The target is a transcriptional regulatory protein from Alteromonadales.

Target sequence: MAVDNIEPRQSLEVSLDMDSFFPYQLTQLQSSVSDNIAEIYTGHFELTRHEWRILAVLGTGKALSAKQIGLMINLEKMQTSRALARMINKALIAKVEDRSDKRSSLLKLTPEGLRVHRELAPMVLAREQALLSVLSEDEHEQLKQIMDKLFAQSKAIQTQAK

Starting minibinder sequence: SLFEQMLNRMLRTYRSAKAKTTDKKEKLLLKILIEAVEAVKANPKNEKAKKIMMQLARMYYERYVLQ

The two are predicted to dock like this:
């Protein structure tokens, strides 16, 4: 049994409680939700999180540059490049020529990449619906609005006048 | 309702199939399909959830039943 000193309670300072700290709560929720989605693509499809996200953004059929892909999945340049290289090596994506801009390469799903996406996408979307099913329609709509407000405020703070 | 009865029948069918299969891909698809049916049961007016459930049901049927 450790003998703890009873300290003077002369704190005039705000203390940070991690359990109620909003950015931490968001991180914990994001991690939990992402882990639920990861079950689908890691085991039987052998994709990392970054590879799944690349597959997802290319699933619309558009050819995108590496820079566009990195921005869409919020991944820095070197990690994006490494993930793209692995997916090319797995024959899930391929480089295609930009129409008239020969100095630029775009990336697009191969037929095998499209097949994998078609199998994974409905499973991932079903898991999303299962996760959201605890919310009423009104709660879900309110959540969207709350998230929009927080995104807008976060951007406003970042772009404050000099 | 007839729709609710259909959902319950789907659950019985998929749970039975999941218990019998040793195919890991089939087992995962059935696990997700069961979740999809349960999501529709929780909110029968959710049209997106119904579309997803039906797409998974077709995918399962085409891959594992039409053999």
């Amino acid at each position: 049994m450790a003998v703890d000193n009873i300290e003077p309670r002369q704190s005039l300072e705000v203390s940070l409680d991690m359990d109620s700290f909003f950015p931490y709560q968001l991180t914990q929720l994001q991690s939990s939700v992402s882990d639920n989605i990861a079950e689908i693509y890691t085991g039987h499809f052998e994709l990392t999180r970054h590879e799944w996200r690349i597959l997802a953004v290319l699933g619309t059929g558009k050819a995108l540059s590496a820079k566009q892909i990195g921005l869409m999945i919020n991944l820095e340049k070197m990690q994006t490049s490494r993930a793209l290289a692995r997916m090319i090596n797995k024959a899930l994506i391929a480089k295609v020529e930009d129409r008239s801009d020969k100095r630029s390469s775009l990336l697009k799903l191969t037929p095998e990449g499209l097949r994998v996406h078609r199998e994974l996408a409905p499973m991932v979307l079903a898991r999303e619906q299962a996760l959201l099913s605890v919310l009423s329609e009104d709660e879900h709509e309110q959540l969207k609005q709350i998230m929009d407000k927080l995104f807008a405020q976060s951007k406003a703070i970042q772009t404050q006048a000099k | 309702s007839l729709f609710e009865q259909m959902l319950n029948r789907m659950l019985r069918t998929y749970r039975s199939a999941k218990a019998k299969t040793t195919d890991k891909k089939e087992k995962l698809l059935l696990k997700i399909l069961i979740e999809a049916v349960e999501a529709v049961k929780a909110n029968p007016k959710n049209e997106k959830a119904k579309k997803i459930m039906m797409q998974l049901a077709r995918m399962y049927y085409e891959r594992y039943v039409l053999q």

All structures here, and all gains, losses and ties in binding, are computed estimates rather than measurements.

## Trial 1

Problem: Compare the binder's Ala49His/Gln55Leu variant with the starting design: which is predicted to bind more tightly?

Solution: The starting design, which remains the incumbent, or best so far. His49 rests against target Gln129 as alanine does, but Leu55 loses most of glutamine's contact with target Pro122. Binder Asn46 also loses its hydrogen bond to Gln129. Either mutation could be responsible.

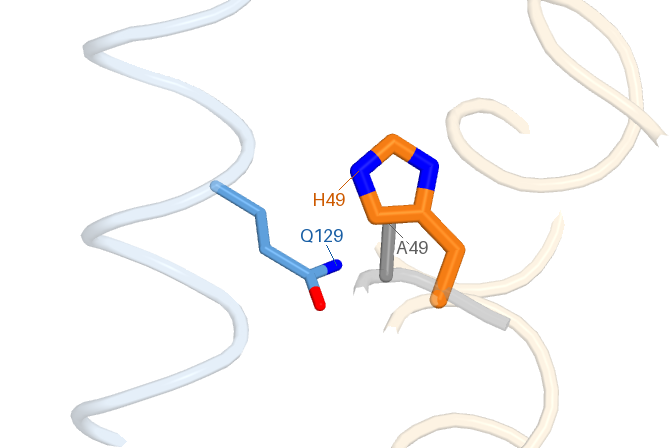
Ala49His beside target Gln129, with the old side chain gray, the new one orange and the target blue. Throughout, dashed lines are the polar contacts of just the one model drawn; the discussion ignores those that don't recur across predictions.

## Trial 2

Problem: Would Arg63Lys hurt the binder's predicted grip on the target?

Solution: No, it should hold about steady. Lysine gives up arginine's packing against target Glu119 and lies near the like-charged target Arg115, but keeps the salt bridge to Glu119, which may be enough. The incumbent stays.

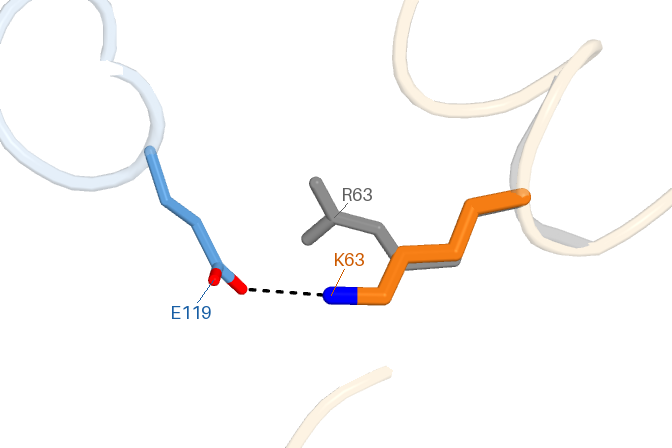
Arg63Lys beside target Glu119.

## Trial 3

Problem: Would Glu35Phe help or hurt the modelled interaction?

Solution: Hurt, and badly. Glu35, in the binder's second helix, forms a salt bridge with target Arg127. The variant has no reliable bound position, plausibly because an uncharged ring cannot replace that pairing.

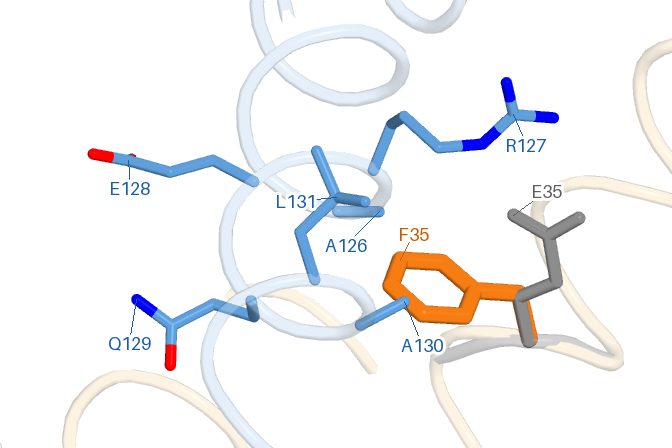
Glu35Phe overlaid on the incumbent's pose, near target Ala126, Arg127 and Ala130.

## Trial 4

Problem: Say whether Leu28Ser/Ala49Leu hurts or helps predicted binding.

Solution: It hurts greatly. In the incumbent, Leu28 lies against target Met123 and Ala49 against target Gln129; the variant cannot be placed with confidence. Serine may remove hydrophobic contact, or leucine may crowd Gln129, but the effects are not separated.

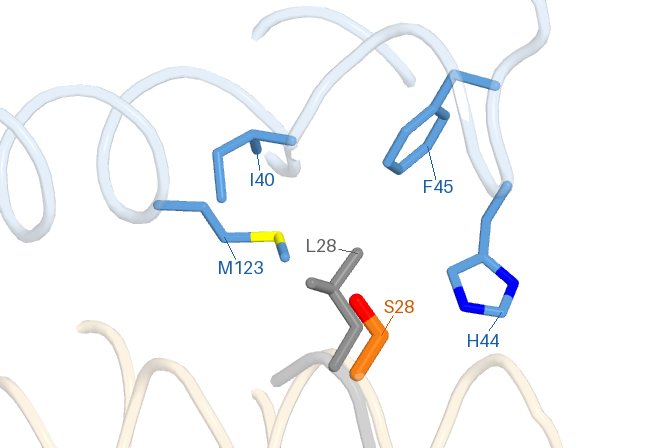
Leu28Ser near target Ile40, His44, Phe45 and Met123.

## Trial 5

Problem: Should Leu56Val be considered a predicted downgrade from the incumbent?

Solution: Yes, a large one. Leu56, in the binder's third helix, meets target Pro122 and Met123. No convincing complex emerges with valine, which is also hydrophobic but may be too short to reach this patch.

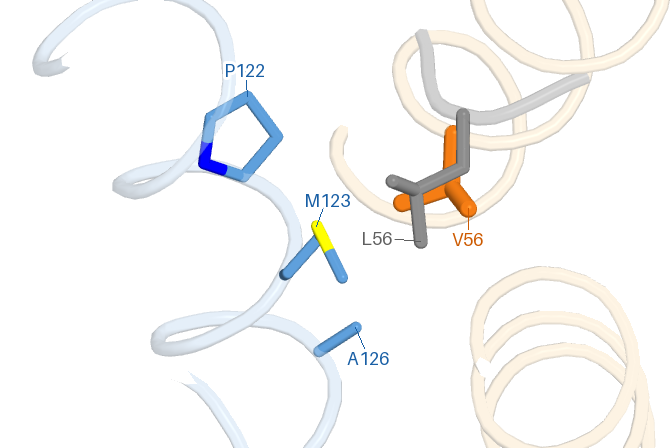
Leu56Val near target Pro122, Met123 and Ala126.

## Trial 6

Problem: Which is expected to bind more tightly, the Lys48Glu variant or the incumbent?

Solution: The incumbent. Binder Lys48 only grazes target Glu128 and Gln129, and glutamate grazes Gln129 alone. So little contact changes that the likelier cause is a negative charge placed near the acidic Glu128.

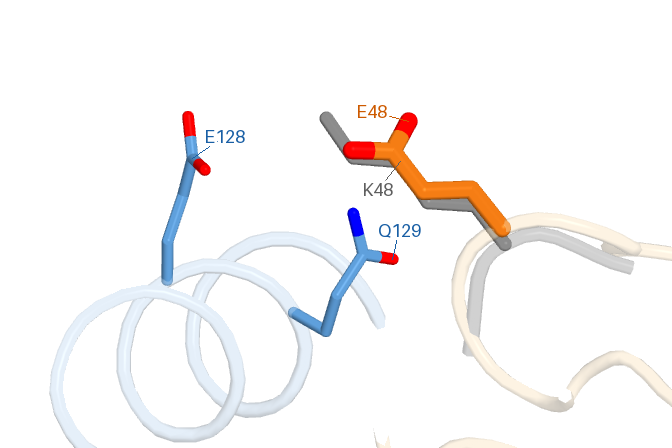
Lys48Glu beside target Glu128 and Gln129.

## Trial 7

Problem: Would Lys24Arg loosen the binder's hold?

Solution: No, predicted binding is about the same. Binder Lys24 leans on target His44, whereas arginine finds no lasting partner, suggesting that this contact matters little. The incumbent stays.

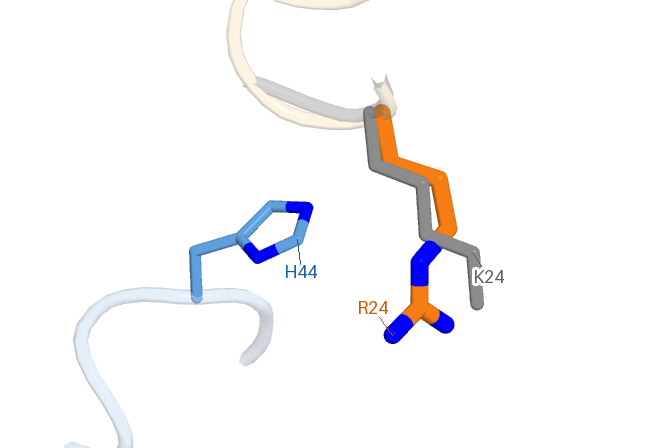
Lys24Arg beside target His44.

## Trial 8

Problem: Would Ala36Glu help or hurt the computed interaction?

Solution: Hurt, severely. Binder Ala36 just brushes target Ala126, and the variant has no dependable fit. A long, charged side chain probably lacks room where the helices approach each other.

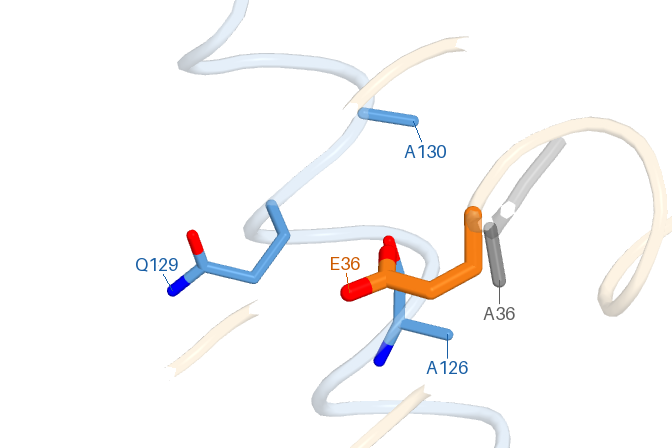
Ala36Glu near target Ala126, Gln129 and Ala130.

## Trial 9

Problem: Say whether Leu28Lys is expected to hurt or help binding.

Solution: It hurts greatly. The binder loses the leucine that sits against target Met123, and its placement becomes uncertain. With this mutation tested alone, the inference is that the site suits a hydrophobic side chain and resists a charge.

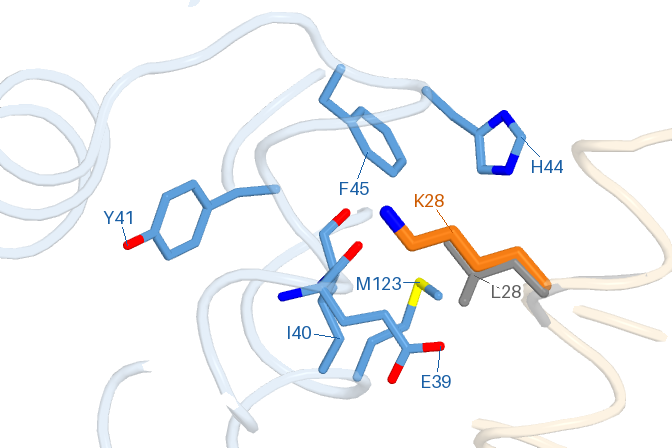
Leu28Lys overlaid on the incumbent's pose, near target Glu39, Ile40, His44 and Met123.

## Trial 10

Problem: We would like to know whether Ile52Val is a predicted downgrade.

Solution: No, essentially a lateral move. Valine keeps isoleucine's packing against target Leu125 and Ala126 but not Gln129, while binder Lys48 gains a salt bridge to target Glu128. The remaining hydrophobic contact may suffice, or the changes may cancel. The incumbent stays.

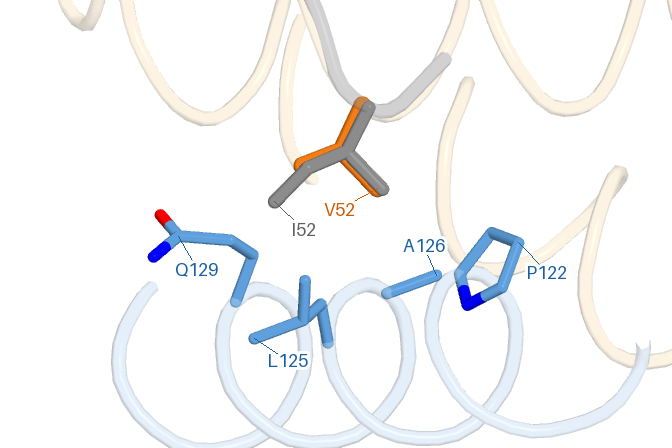
Ile52Val near target Leu125, Ala126 and Gln129.

## Trial 11

Problem: Compare Lys24Tyr/Ile52Asn with the incumbent: which has the tighter predicted binding?

Solution: The incumbent, by far. Its Lys24 meets target His44, and its Ile52 meets target Leu125, Ala126 and Gln129; the variant has no trustworthy bound arrangement. Polar asparagine on a largely hydrophobic patch is a reasonable suspect, though tyrosine may contribute.

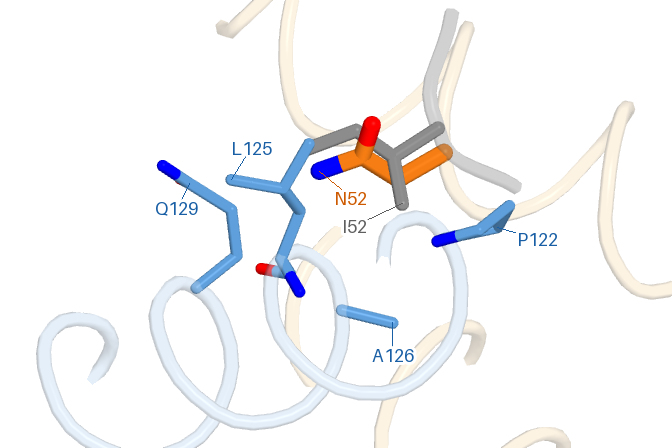
Ile52Asn near target Leu125, Ala126 and Gln129.

## Trial 12

Problem: Would Lys25Ser hurt the binder's grip?

Solution: No, binding is expected to stay roughly level. Lysine's packing against target His44 gives way to a hydrogen bond from serine to the same residue, apparently an even trade. The incumbent stays.

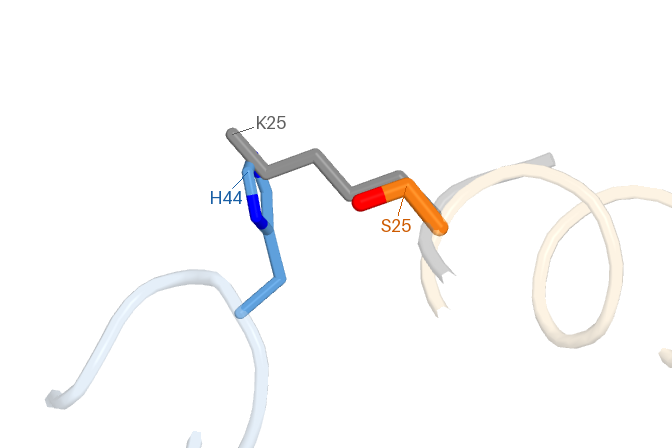
Lys25Ser beside target His44.

## Trial 13

Problem: Would Asn43His help or hurt the predicted interaction?

Solution: Help. Asn43, in a binder loop, hardly reaches target Glu137. Histidine settles against target Ser133 and hydrogen-bonds to the target backbone at Ser133 and Leu135. Its larger, polar ring seems to span a gap that asparagine leaves open. This variant becomes the incumbent.

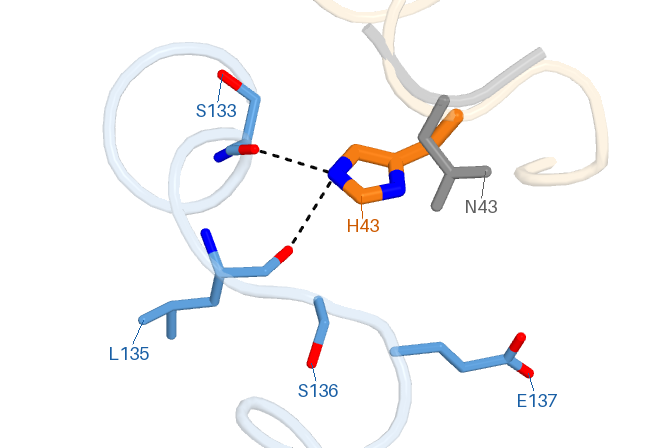
Asn43His near target Ser133, Leu135 and Glu137.

## Trial 14

Problem: Say whether Ala39Leu/Leu56Tyr hurts or helps modelled binding.

Solution: It hurts greatly. Binder Ala39 fits against target Gln129, and binder Leu56 against target Pro122 and Met123. With both enlarged, no reliable complex is found. Crowding at either position could explain this.

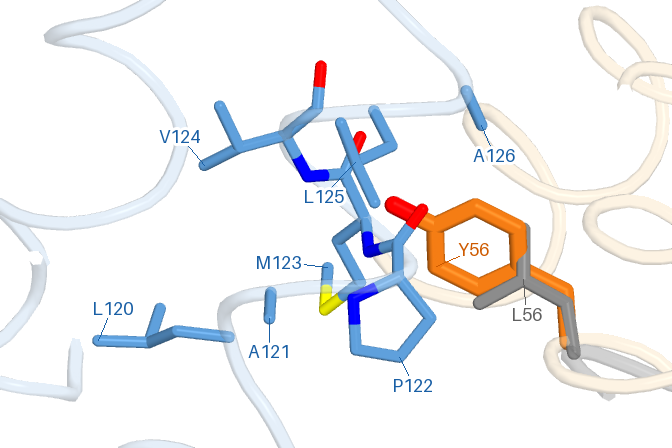
Leu56Tyr overlaid on the incumbent's pose, near target Pro122, Met123 and Ala126.

## Trial 15

Problem: Should Met59Arg count as a downgrade from the incumbent?

Solution: No, it is a predicted upgrade. Methionine lies against target Glu119 and Pro122. Arginine still packs against Glu119, adds a salt bridge to it, and hydrogen-bonds to the target backbone at Arg118 and Glu119. These polar gains appear to outweigh the packing lost, including that of binder Leu29 and Leu56 with target Met123, and binder Arg63 with target Glu119. The mutation joins Asn43His in the incumbent.

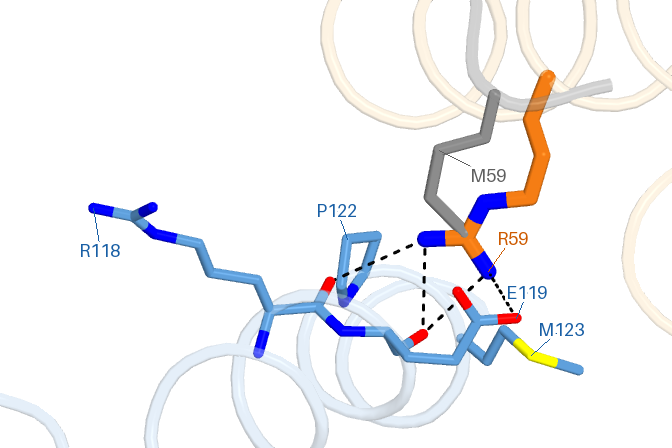
Met59Arg near target Arg118, Glu119 and Pro122.

## Trial 16

Problem: Which is predicted to bind more tightly, Ile32Trp/Ala39Arg or the incumbent?

Solution: The incumbent, by a wide margin. Its Ile32 nestles against target Ile40 and Met123, and its Ala39 against target Gln129. The variant cannot be positioned reliably. Both replacements are much bulkier, and either might force the surfaces apart.

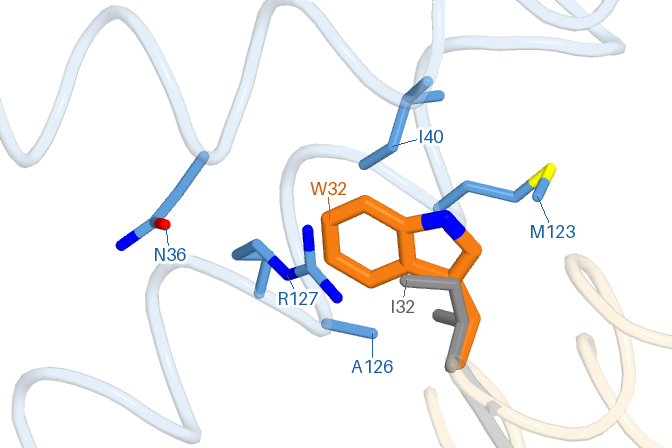
Ile32Trp overlaid on the incumbent's pose, near target Ile40, Met123 and Arg127.

## Trial 17

Problem: Would Leu56Phe/Arg59Ile weaken the binder's hold?

Solution: Yes, predicted binding falls sharply, leaving no clear bound position. Isoleucine cannot reproduce arginine's salt bridge to target Glu119 or its hydrogen bonds to the target backbone, and phenylalanine may fit poorly where leucine meets target Pro122. Their shares of the loss are unknown.

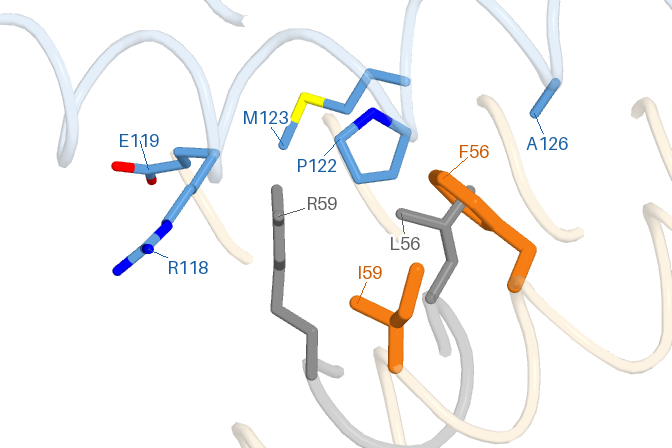
Leu56Phe/Arg59Ile near target Arg118, Glu119, Pro122 and Met123.

## Trial 18

Problem: Would Leu28Phe/Gln55Val help or hurt the modelled interaction?

Solution: Help. Phe28 keeps leucine's contacts with target Glu39 and Met123 and also reaches target Ile40. Val55 rests on target Pro122 as glutamine does, and binder Lys48 gains a salt bridge to target Glu128. Fuller hydrophobic packing is a plausible reason, but neither mutation is tested alone. Both enter the incumbent.

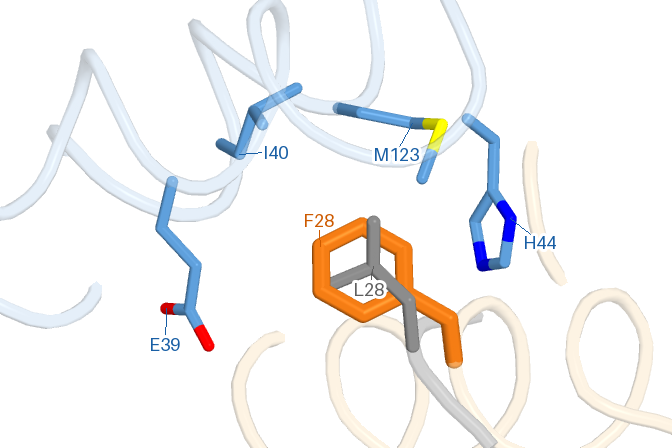
Leu28Phe near target Glu39, Ile40 and Met123.

## Trial 19

Problem: Say whether Leu56Tyr hurts or helps predicted binding.

Solution: It hurts greatly, even without the Ala39Leu of trial 14. Leucine sits against target Pro122, while tyrosine leaves the binder's placement in doubt. Since the smaller valine also fares badly, the site seems to need leucine's particular size and shape.

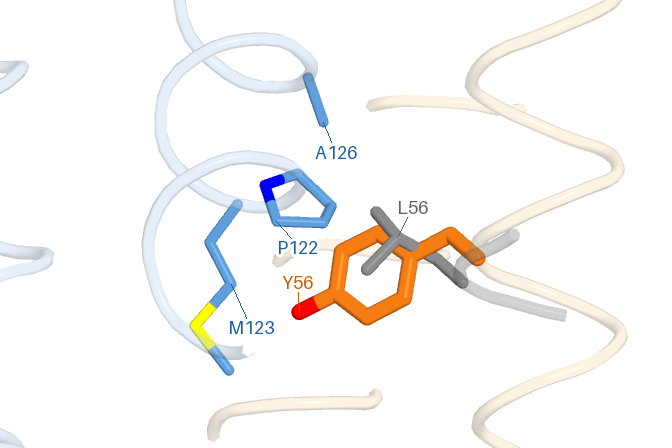
Leu56Tyr near target Pro122, Met123 and Ala126.

## What the predictions favor

The best design overall carries Leu28Phe/Asn43His/Gln55Val/Met59Arg. Its complex is modelled with confidence, and it is predicted to bind far better than the starting design.

Final sequence: SLFEQMLNRMLRTYRSAKAKTTDKKEKFLLKILIEAVEAVKAHPKNEKAKKIMMVLARRYYERYVLQ

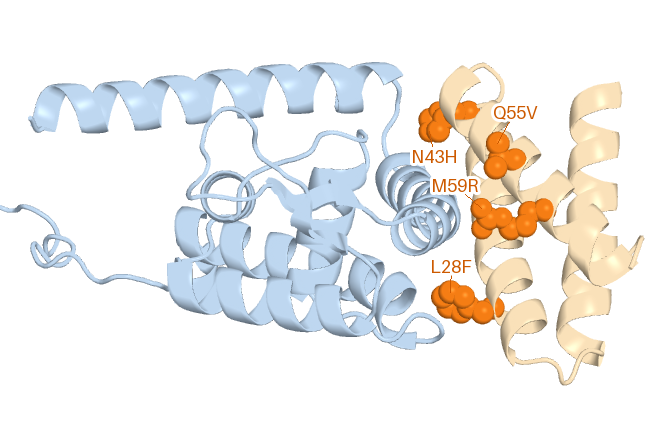
The final complex, with the target pale blue, the binder pale orange and the side chains changed from the start as orange spheres.

The predictions favor a closely fitted hydrophobic center. Binder Phe28 and Ile32 cover target Ile40 and Met123, while binder Val55 and Leu56 meet target Pro122. Either isoleucine or valine at binder position 52 suits target Leu125 and Ala126.

Around that center, they favor matched polar groups: binder Glu35 for target Arg127, binder Arg59 for target Glu119, binder Lys48 near target Glu128, and binder His43 for the target backbone at Ser133 and Leu135. There is more freedom at binder positions 24 and 63, which take lysine or arginine, and at 25, which takes lysine or serine.

On the binder, they argue against lysine at 28, glutamate at 36 or 48, phenylalanine at 35, and valine or tyrosine at 56. Bulk at 32, 39 or 49 and small polar residues at 28 or 52 also look risky, although that evidence comes only from paired mutations.